Side-chain replacements in an antibody against an OB domain-containing protein

The surface that the antibody covered on its target, an OB domain-containing protein, was made of short stretches of strand and the loops beside them. It was largely polar, with lysine and arginine close to glutamate and asparagine, but it also offered a tyrosine ring, a leucine and the open backbone of a glycine. Every structure and effect described here was predicted, and none rests on a binding measurement.

Target sequence: MDTITRFSLLSIVLGLTGLYFISNLEPELVKISEIDKTYLNKIVSTSGKVRNLYISNSSTLFLVLEENGKKIDVVMFRASNINLGKGDYVLVKGEVCLYKNKLEIIAREIKKL

Starting antibody Fv: VH: QVQLQESGPGLVAPSQSLSITCTVSGFPLTFYDVNWVRQPPGKGLEWLGMIWDDGATSYNSALKSRLSISKDNSKSQVFLKMNSLHTDDTARYYCARAESDNMDYWGQGTTLTVSS VL: DIVLTQSPASLSASVGETVTITCRASGNVYNWLAWYQQKQGKSPQLLVYYGSNLADGVPSRFSGSGSGTQYSLKINSLQPDDFGSYYCQHVFSWPYTFGGGTKLEIK

The two are predicted to dock like this:
């Protein structure tokens, strides 16, 4: 095995390892109170208690999360088989968006803590 | 001025049912949650459950089969009902207003004695 | 159920002293912890919520601190009016539970 082949294999391994770590990076954990317009179009993690929830006929979940007196709306499309209720404490991973002049999170993942 | 006042039967026989009324003033029941907490004589506090501003309820799972909380927003009243009483239910019963689960205003409480 | 263990169960201190009461949770409560004061024959009163926020009208000599499973209530410069029982409470998960209480006696 020549020197060029060894360096090529090493570069592939380093590249694949790097892609693995990037794909497993957790989004920034941000308090509900700290989510402002600077987070638009960014993926965040945030936590809070479910104040209200509603599941539409199209399986869209609407949540209101609250922590330390601050609230944020959370929307999750295709939210089949969600086992959440009022008062549950959850971690939400999703993208911060602006809807009708209010910040909201389009959730990719909701985990009951 | 925010006020809560509990009124109840005082003395009830075992196996009977309890009904306590919490009458509130100075705030609308549609904006605040109301919690129920009890305190047996000489002992600590036990959370019983709550009614949310929108009328949903959450209960202490240990008591859930025996408890019912309801309210009448127009009368500014919250109701606690408990079935199948036993002597261990003897306590002072409080209602308390909550904002974000923090009970900032409490009634003075009403004593329930369960005795034959 | 999350169990809250308060220590000490009772405590005597002089006016002007500083005391600390601790509350240990059997699981993480994520700062959803409050402190209440109950004077003998009276209803509980909220002192601290969300771990460290003072309730309205509470003197600044009271302070709450902690995170995770360990929380404390500190009372600086004890006053005669501070005697009574102190309870921690979590509001993180069902059911909400109280600690066993700490009785503070002023010498």
């Amino acid at each position: 095995m020549d020197t060029i082949t060894r360096f090529s294999l090493l570069s592939i391994v380093l590249g694949l390892t790097g892609l693995y770590f990037i794909s497993n990076l957790e989004p920034e954990l941000v308090k509900i109170s700290e989510i402002d317009k600077t987070y638009l179009n960014k993926i965040v993690s945030t936590s809070g208690k479910v104040r209200n929830l509603y599941i539409s006929n199209s399986s869209t979940l609407f949540l209101v999360l609250e922590e330390n007196g601050k609230k944020i709306d959370v929307v999750m499309f295709r939210a089949s088989n969600i086992n959440l209720g009022k008062g549950d404490y959850v971690l939400v991973k999703g993208e911060v968006c602006l809807y009708k002049n209010k910040l909201e999170i389009i959730a990719r993942e909701i985990k009951k803590l | 001025q925010v006020q809560l006042q509990e009124s109840g039967p005082g003395l009830v026989a075992p196996s009977q049912s309890l009904s306590i009324t919490c009458t509130v003033s100075g705030f609308p029941l549609t904006f605040y949650d109301v919690n129920w907490v009890r305190q047996p004589p000489g002992k600590g506090l036990e959370w019983l459950g709550m009614i949310w501003d929108d009328g949903a309820t959450s209960y202490n799972s240990a008591l859930k089969s025996r408890l019912s909380i309801s309210k009448d927003n127009s009368k500014s009243q919250v109701f606690l009902k408990m079935n199948s009483l036993h002597t261990d239910d003897t306590a002072r019963y409080y209602c308390a207003r909550a904002e974000s689960d923090n009970m900032d205003y409490w009634g003075q409480g009403t004593t329930l004695t369960v005795s034959s | 159920d999350i169990v809250l263990t308060q220590s000490p169960a009772s405590l005597s201190a002089s006016v002007g002293e500083t005391v600390t009461i601790t509350c240990r949770a059997s699981g993480n409560v994520y700062n959803w912890l409050a402190w209440y004061q109950q004077k003998q024959g009276k209803s509980p009163q909220l002192l601290v919520y969300y771990g460290s926020n003072l309730a309205d009208g509470v003197p600044s000599r009271f302070s709450g601190s902690g995170s995770g499973t360990q929380y404390s209530l500190k009372i600086n410069s004890l006053q005669p009016d501070d005697f009574g029982s102190y309870y921690c409470q979590h509001v993180f998960s069902w059911p909400y539970t109280f600690g066993g209480g700490t009785k503070l006696e002023i010498k």

Residues are numbered sequentially along each chain, without an antibody numbering scheme. Those of the antibody are marked heavy or light, and all others belong to the target.

In the starting model, the heavy chain met the target's basic residues with aspartates: heavy Asp33 and heavy Asp53 paired with Arg51, heavy Asp54 with Lys86, and heavy Asp101 with Lys49. The light chain brought mostly aromatic side chains, which lay against Lys49, the stretch from Glu66 to Asn68, Gly87, Tyr89 and Leu113. Each trial made one replacement in the reference, meaning the best design up to that point, and was judged against it.

Trial 1 was heavy D54L, in CDR-H2, where the aspartate had formed a salt bridge with target Lys86. The variant was a far poorer predicted binder and was set aside. It could not be placed reliably on the target, so the contacts of the leucine were unknown. Leucine resembles aspartate in its branched shape but has no charge, which suggested that the carboxylate was what suited this position.

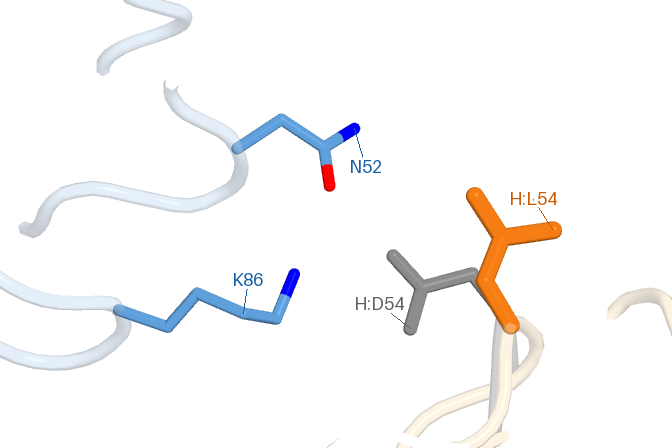
Heavy D54L laid onto the reference pose, with the old side chain in gray, the new one in orange, and target Asn52 and Lys86 in blue. Here and below, any dashes link polar atoms that lie close in one sampled model; the description keeps to bonds found in a majority of the models.

In trial 2, heavy D101K reversed the charge of the CDR-H3 residue that had paired with target Lys49. The predicted effect was strongly negative, and the reference stayed as it was. No dependable model of the complex emerged. The likely cause was that an attraction had become a repulsion, with one lysine now directed toward another.

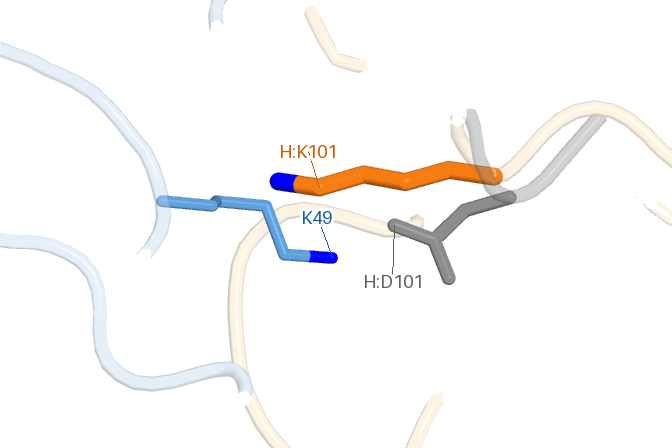
Heavy D101K laid onto the reference pose, beside target Lys49.

Trial 3, light Y49Q, altered a framework tyrosine that only grazed target Asn68. This replacement was predicted to be harmful and was not kept. The variant's position on the target was uncertain, and so faint an original contact hardly explained the loss. The ring may have supported the neighboring binding loops in a way that a flexible glutamine could not.

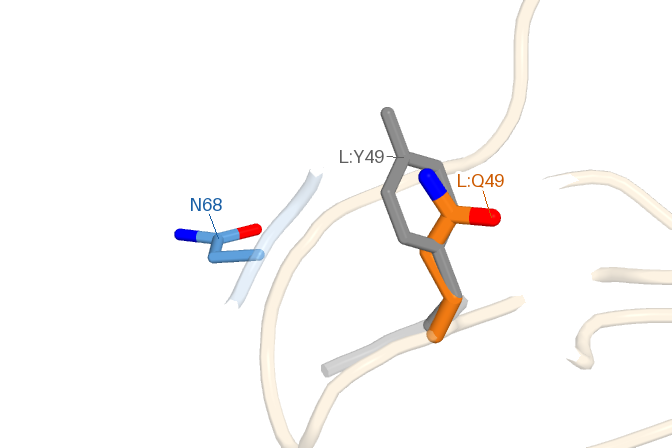
Light Y49Q, shown with target Asn68.

Trial 4 made the replacement light W94F in CDR-L3, where the tryptophan had rested against target Gly87. The result was a better predicted binder, which became the reference. The phenylalanine only brushed Lys86 and Gly87, so closer packing did not account for the gain. Possibly the smaller ring was easier to accommodate next to this part of the target while preserving the aromatic character of the position.

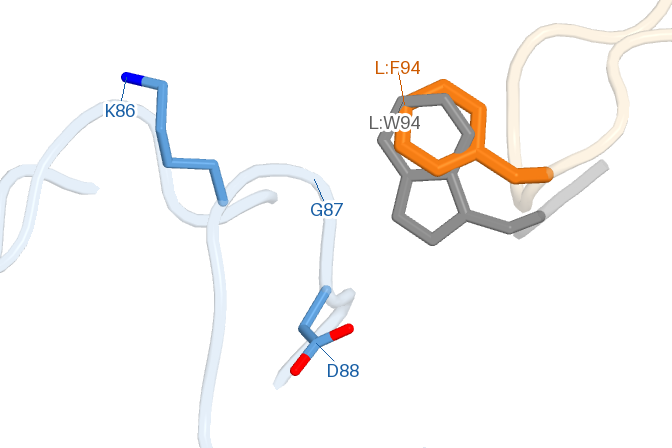
Light W94F, shown with target Lys86, Gly87 and Asp88.

In trial 5, heavy D54W put a tryptophan in place of the CDR-H2 aspartate that paired with target Lys86. It was expected to hurt binding severely and was dropped. The modelled complex was too uncertain for contacts to be read. An aromatic ring can associate favorably with lysine, but tryptophan fared badly here just as leucine had. The simplest inference was that both lacked the negative charge, and that hydrophobic surface of either size was no substitute.

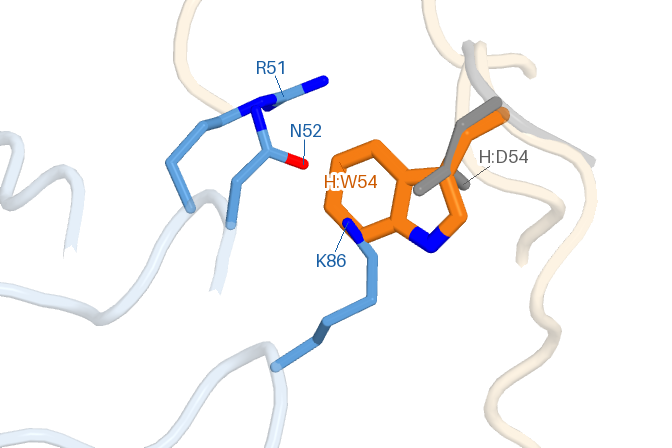
Heavy D54W laid onto the reference pose, near target Arg51, Asn52 and Lys86.

Trial 6 was light F92D, at a CDR-L3 phenylalanine that lay against target Tyr89. The replacement was predicted to be very harmful, leaving the reference unchanged. No trustworthy arrangement was found for the variant. Aspartate is short and strongly hydrated, and it probably could not provide the broad nonpolar surface on which the target's ring had rested.

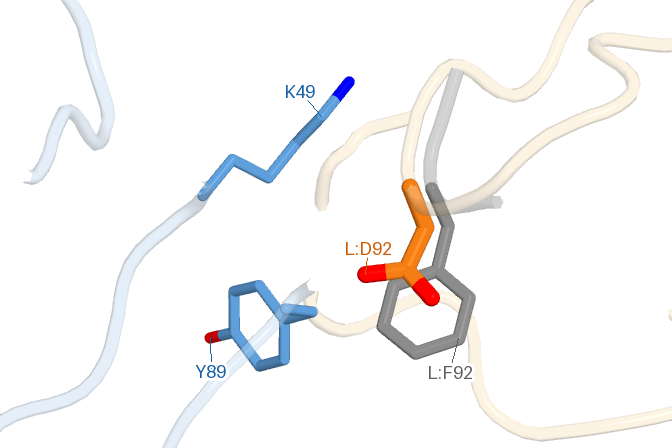
Light F92D laid onto the reference pose, with target Lys49 and Tyr89.

Trial 7, heavy W52A, reduced to a methyl group the CDR-H2 side chain that had stretched across target Arg51, Lys86 and Gly87. The predicted effect was large and negative, and the tryptophan was retained. The alanine made no lasting contact with the target, and the interface rearranged. Heavy Asp33 and heavy Asp53 lost their salt bridges to Arg51, and heavy Ala56 came away from Lys86. Instead, heavy Asp53 paired with Lys86, heavy Asp101 paired with Arg51, and light Trp32 formed a hydrogen bond to Glu67. These new polar contacts evidently did not compensate. The indole seemed both to supply packing and to hold the surrounding charged pairs in register.

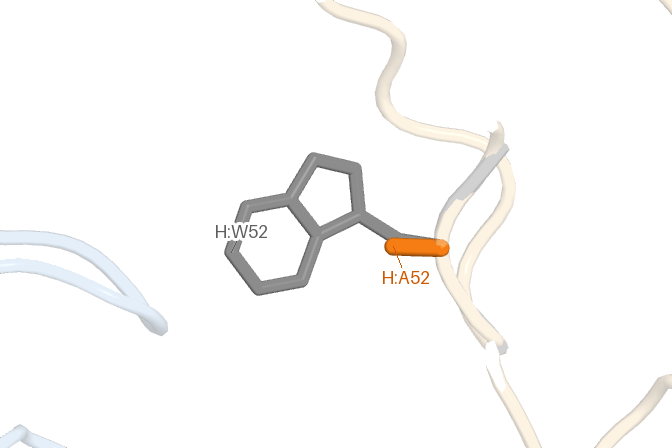
Heavy W52A, with the reference antibody laid onto the variant's pose and no target residue near enough to be drawn.

In trial 8, heavy P28S replaced a CDR-H1 proline that had no persistent contact with the target. It was predicted to be helpful and was carried forward, so the reference now held light W94F + heavy P28S. The serine did not engage the target either, and the contacts therefore offered no explanation. Proline restricts the backbone, and its removal may have let the loop that carries heavy Asp33 settle more favorably.

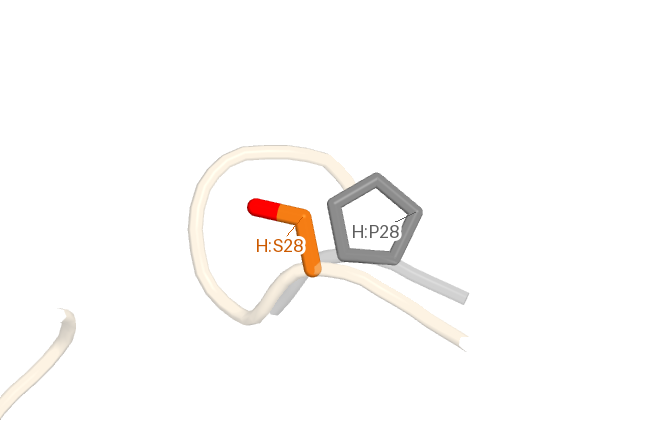
Heavy P28S, with no target residue near enough to be drawn.

Trial 9, heavy W52Q, returned to the tryptophan that covered target Arg51, Lys86 and Gly87. This variant was a much poorer predicted binder than the reference and was discarded. Its placement on the target remained unresolved. Glutamine reaches farther than alanine and can form hydrogen bonds, yet neither residue stood in for tryptophan. Together the trials pointed to a need for a large, flat ring against the long basic side chains and the glycine backbone.

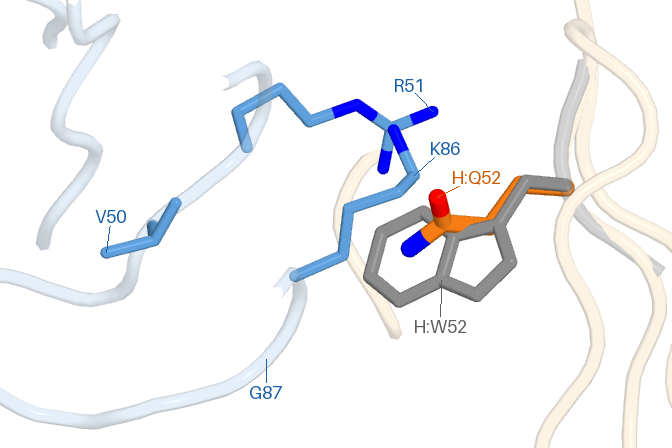
Heavy W52Q laid onto the reference pose, with target Val50, Arg51, Lys86 and Gly87.

Trial 10 was light Y50Q, in CDR-L2. The tyrosine had formed a hydrogen bond to target Glu67 while lying against both Glu67 and Asn68. The replacement was expected to hurt greatly and was not adopted. No well-defined complex was obtained. Glutamine can also donate a hydrogen bond, so the loss suggested that the ring mattered, both as a packing surface and as a rigid support for the hydroxyl group.

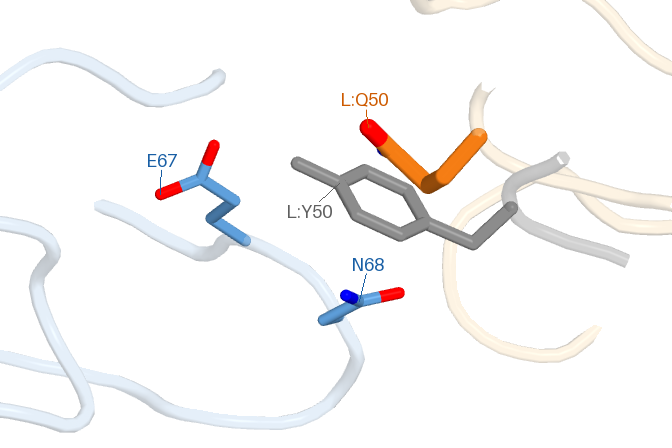
Light Y50Q, shown with target Glu67 and Asn68.

In trial 11, light Y96L exchanged a CDR-L3 tyrosine, hydrogen-bonded to target Lys49, for leucine. The predicted effect was sharply negative, and the reference stood. The new contacts could not be assigned with confidence. Leucine has no side-chain oxygen to accept a hydrogen bond from lysine, which was one plausible cause, although the trial did not separate loss of the hydroxyl from loss of the ring.

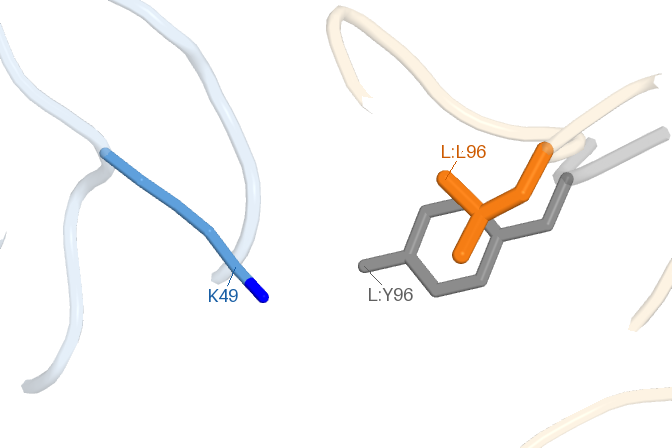
Light Y96L, shown with target Lys49.

Trial 12, light Y30D, changed a CDR-L1 tyrosine that leaned on target Tyr89. A far poorer predicted binder resulted, and it was set aside. The model gave no reliable orientation for it. The outcome echoed light F92D: in both cases an aspartate had replaced a ring next to Tyr89, implying that this patch was better matched by aromatic surface than by a small charged group.

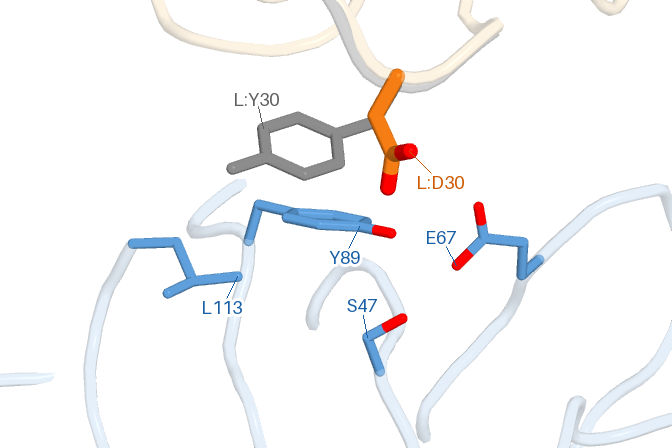
Light Y30D laid onto the reference pose, with target Ser47, Glu67, Tyr89 and Leu113.

Trial 13 was light V91T, at a CDR-L3 valine with a backbone hydrogen bond to target Lys49. The predicted effect was positive, and the replacement joined light W94F + heavy P28S in the reference. Threonine kept the same backbone bond, so no new contact accounted for the improvement. It has nearly the shape of valine, with a hydroxyl in place of a methyl group, and may have been better suited to the polar surroundings of the lysine.

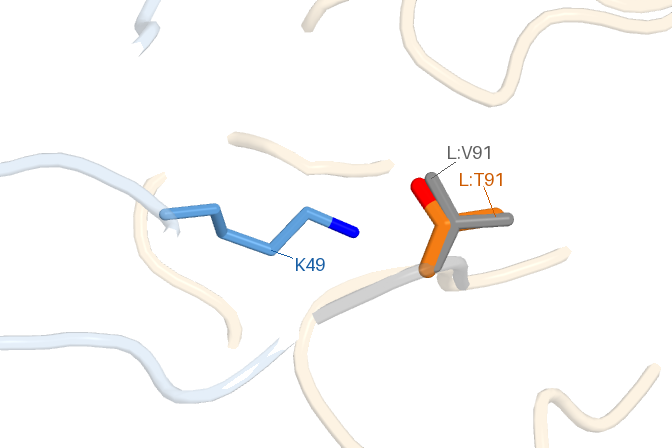
Light V91T, shown with target Lys49.

In trial 14, heavy D33Q put a neutral amide at the CDR-H1 position that had formed a salt bridge with target Arg51. It was predicted to be highly harmful and was not kept. How the variant would sit on the target was unclear. Heavy Asp53, also a partner of Arg51, was still present but apparently did not suffice. The missing charge was the likely cause, though the extra length of glutamine may have contributed.

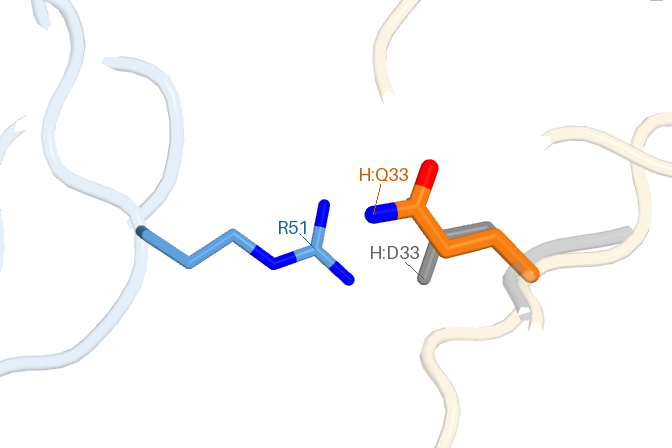
Heavy D33Q laid onto the reference pose, beside target Arg51.

Trial 15, light N53T, replaced a CDR-L2 asparagine that shared a hydrogen bond with target Asn68. The change was expected to hurt, and the asparagine stayed. In the model, threonine lost the hydrogen bond and made only glancing contact with Asn68. Its shorter, branched side chain probably could not bring a polar group to the place that the amide had reached.

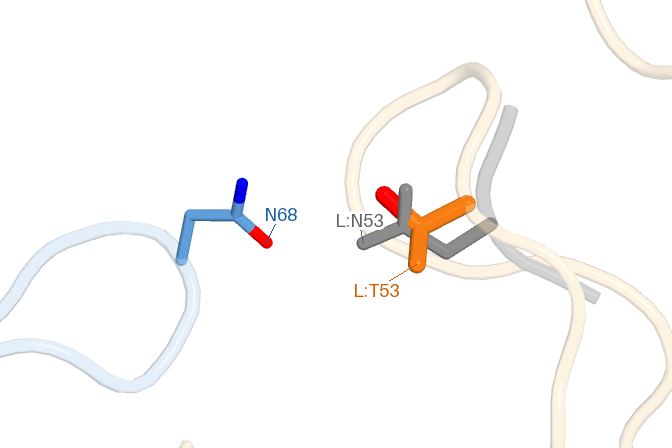
Light N53T, shown with target Asn68.

In trial 16, light Y50R introduced arginine for the CDR-L2 tyrosine that hydrogen-bonded to target Glu67 and rested on Glu67 and Asn68. The variant was a much poorer predicted binder and did not displace the reference. The arginine did form a salt bridge with Glu67, but heavy Trp52 lost its packing against Arg51 and Gly87, and light Trp32 lost its packing against Glu66. The new charge pair thus seemed to come at the cost of fit elsewhere. As with glutamine, a flexible polar side chain apparently could not do the work of the ring.

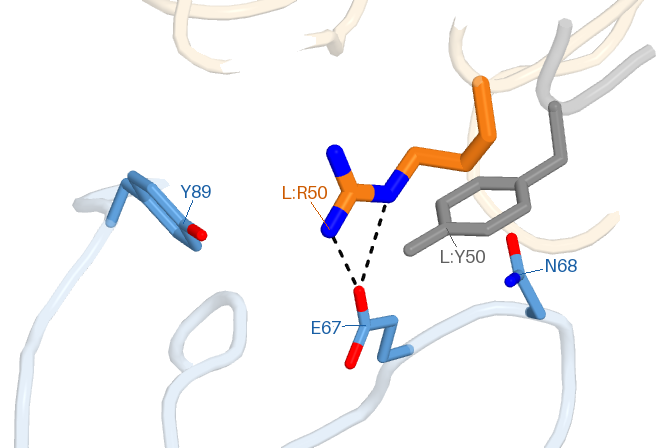
Light Y50R, shown with target Glu67, Asn68 and Tyr89.

The best design of the series carried heavy P28S + light V91T + light W94F. It was a far better predicted binder than the starting antibody, and its interface was modelled with confidence.

Final antibody Fv: VH: QVQLQESGPGLVAPSQSLSITCTVSGFSLTFYDVNWVRQPPGKGLEWLGMIWDDGATSYNSALKSRLSISKDNSKSQVFLKMNSLHTDDTARYYCARAESDNMDYWGQGTTLTVSS VL: DIVLTQSPASLSASVGETVTITCRASGNVYNWLAWYQQKQGKSPQLLVYYGSNLADGVPSRFSGSGSGTQYSLKINSLQPDDFGSYYCQHTFSFPYTFGGGTKLEIK

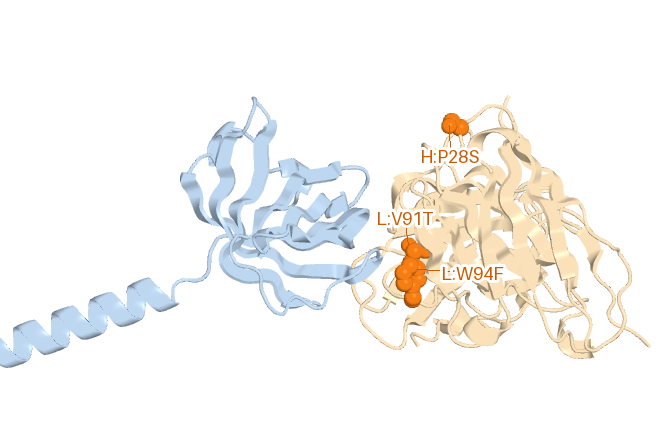
The whole final complex, with the target in pale blue, the antibody in pale orange, and the side chains changed by heavy P28S + light V91T + light W94F as orange spheres.

Against this target, the predictions favored a binder that met the basic residues with carboxylates: heavy Asp33 at Arg51, heavy Asp54 at Lys86 and heavy Asp101 at Lys49. They also favored aromatic rings around those pairs, with heavy Trp52 across Arg51, Lys86 and Gly87, light Tyr50 on Glu67 and Asn68, light Tyr96 hydrogen-bonded to Lys49, and light Tyr30 and light Phe92 against Tyr89. Near Asn68, the preferences for light Asn53 and light Tyr49 were clear but smaller. Heavy Asp53, heavy Ala56, heavy Ser100 and light Trp32 also contacted the target, but were never varied.

The predicted gains came from replacements that left the main contacts in place: serine at heavy position 28, threonine at light position 91 and a smaller ring at light position 94. The predictions weighed against neutralizing or reversing the tested aspartates, and against trading the interface rings for small, aliphatic or flexible polar side chains, even one that offered a new salt bridge.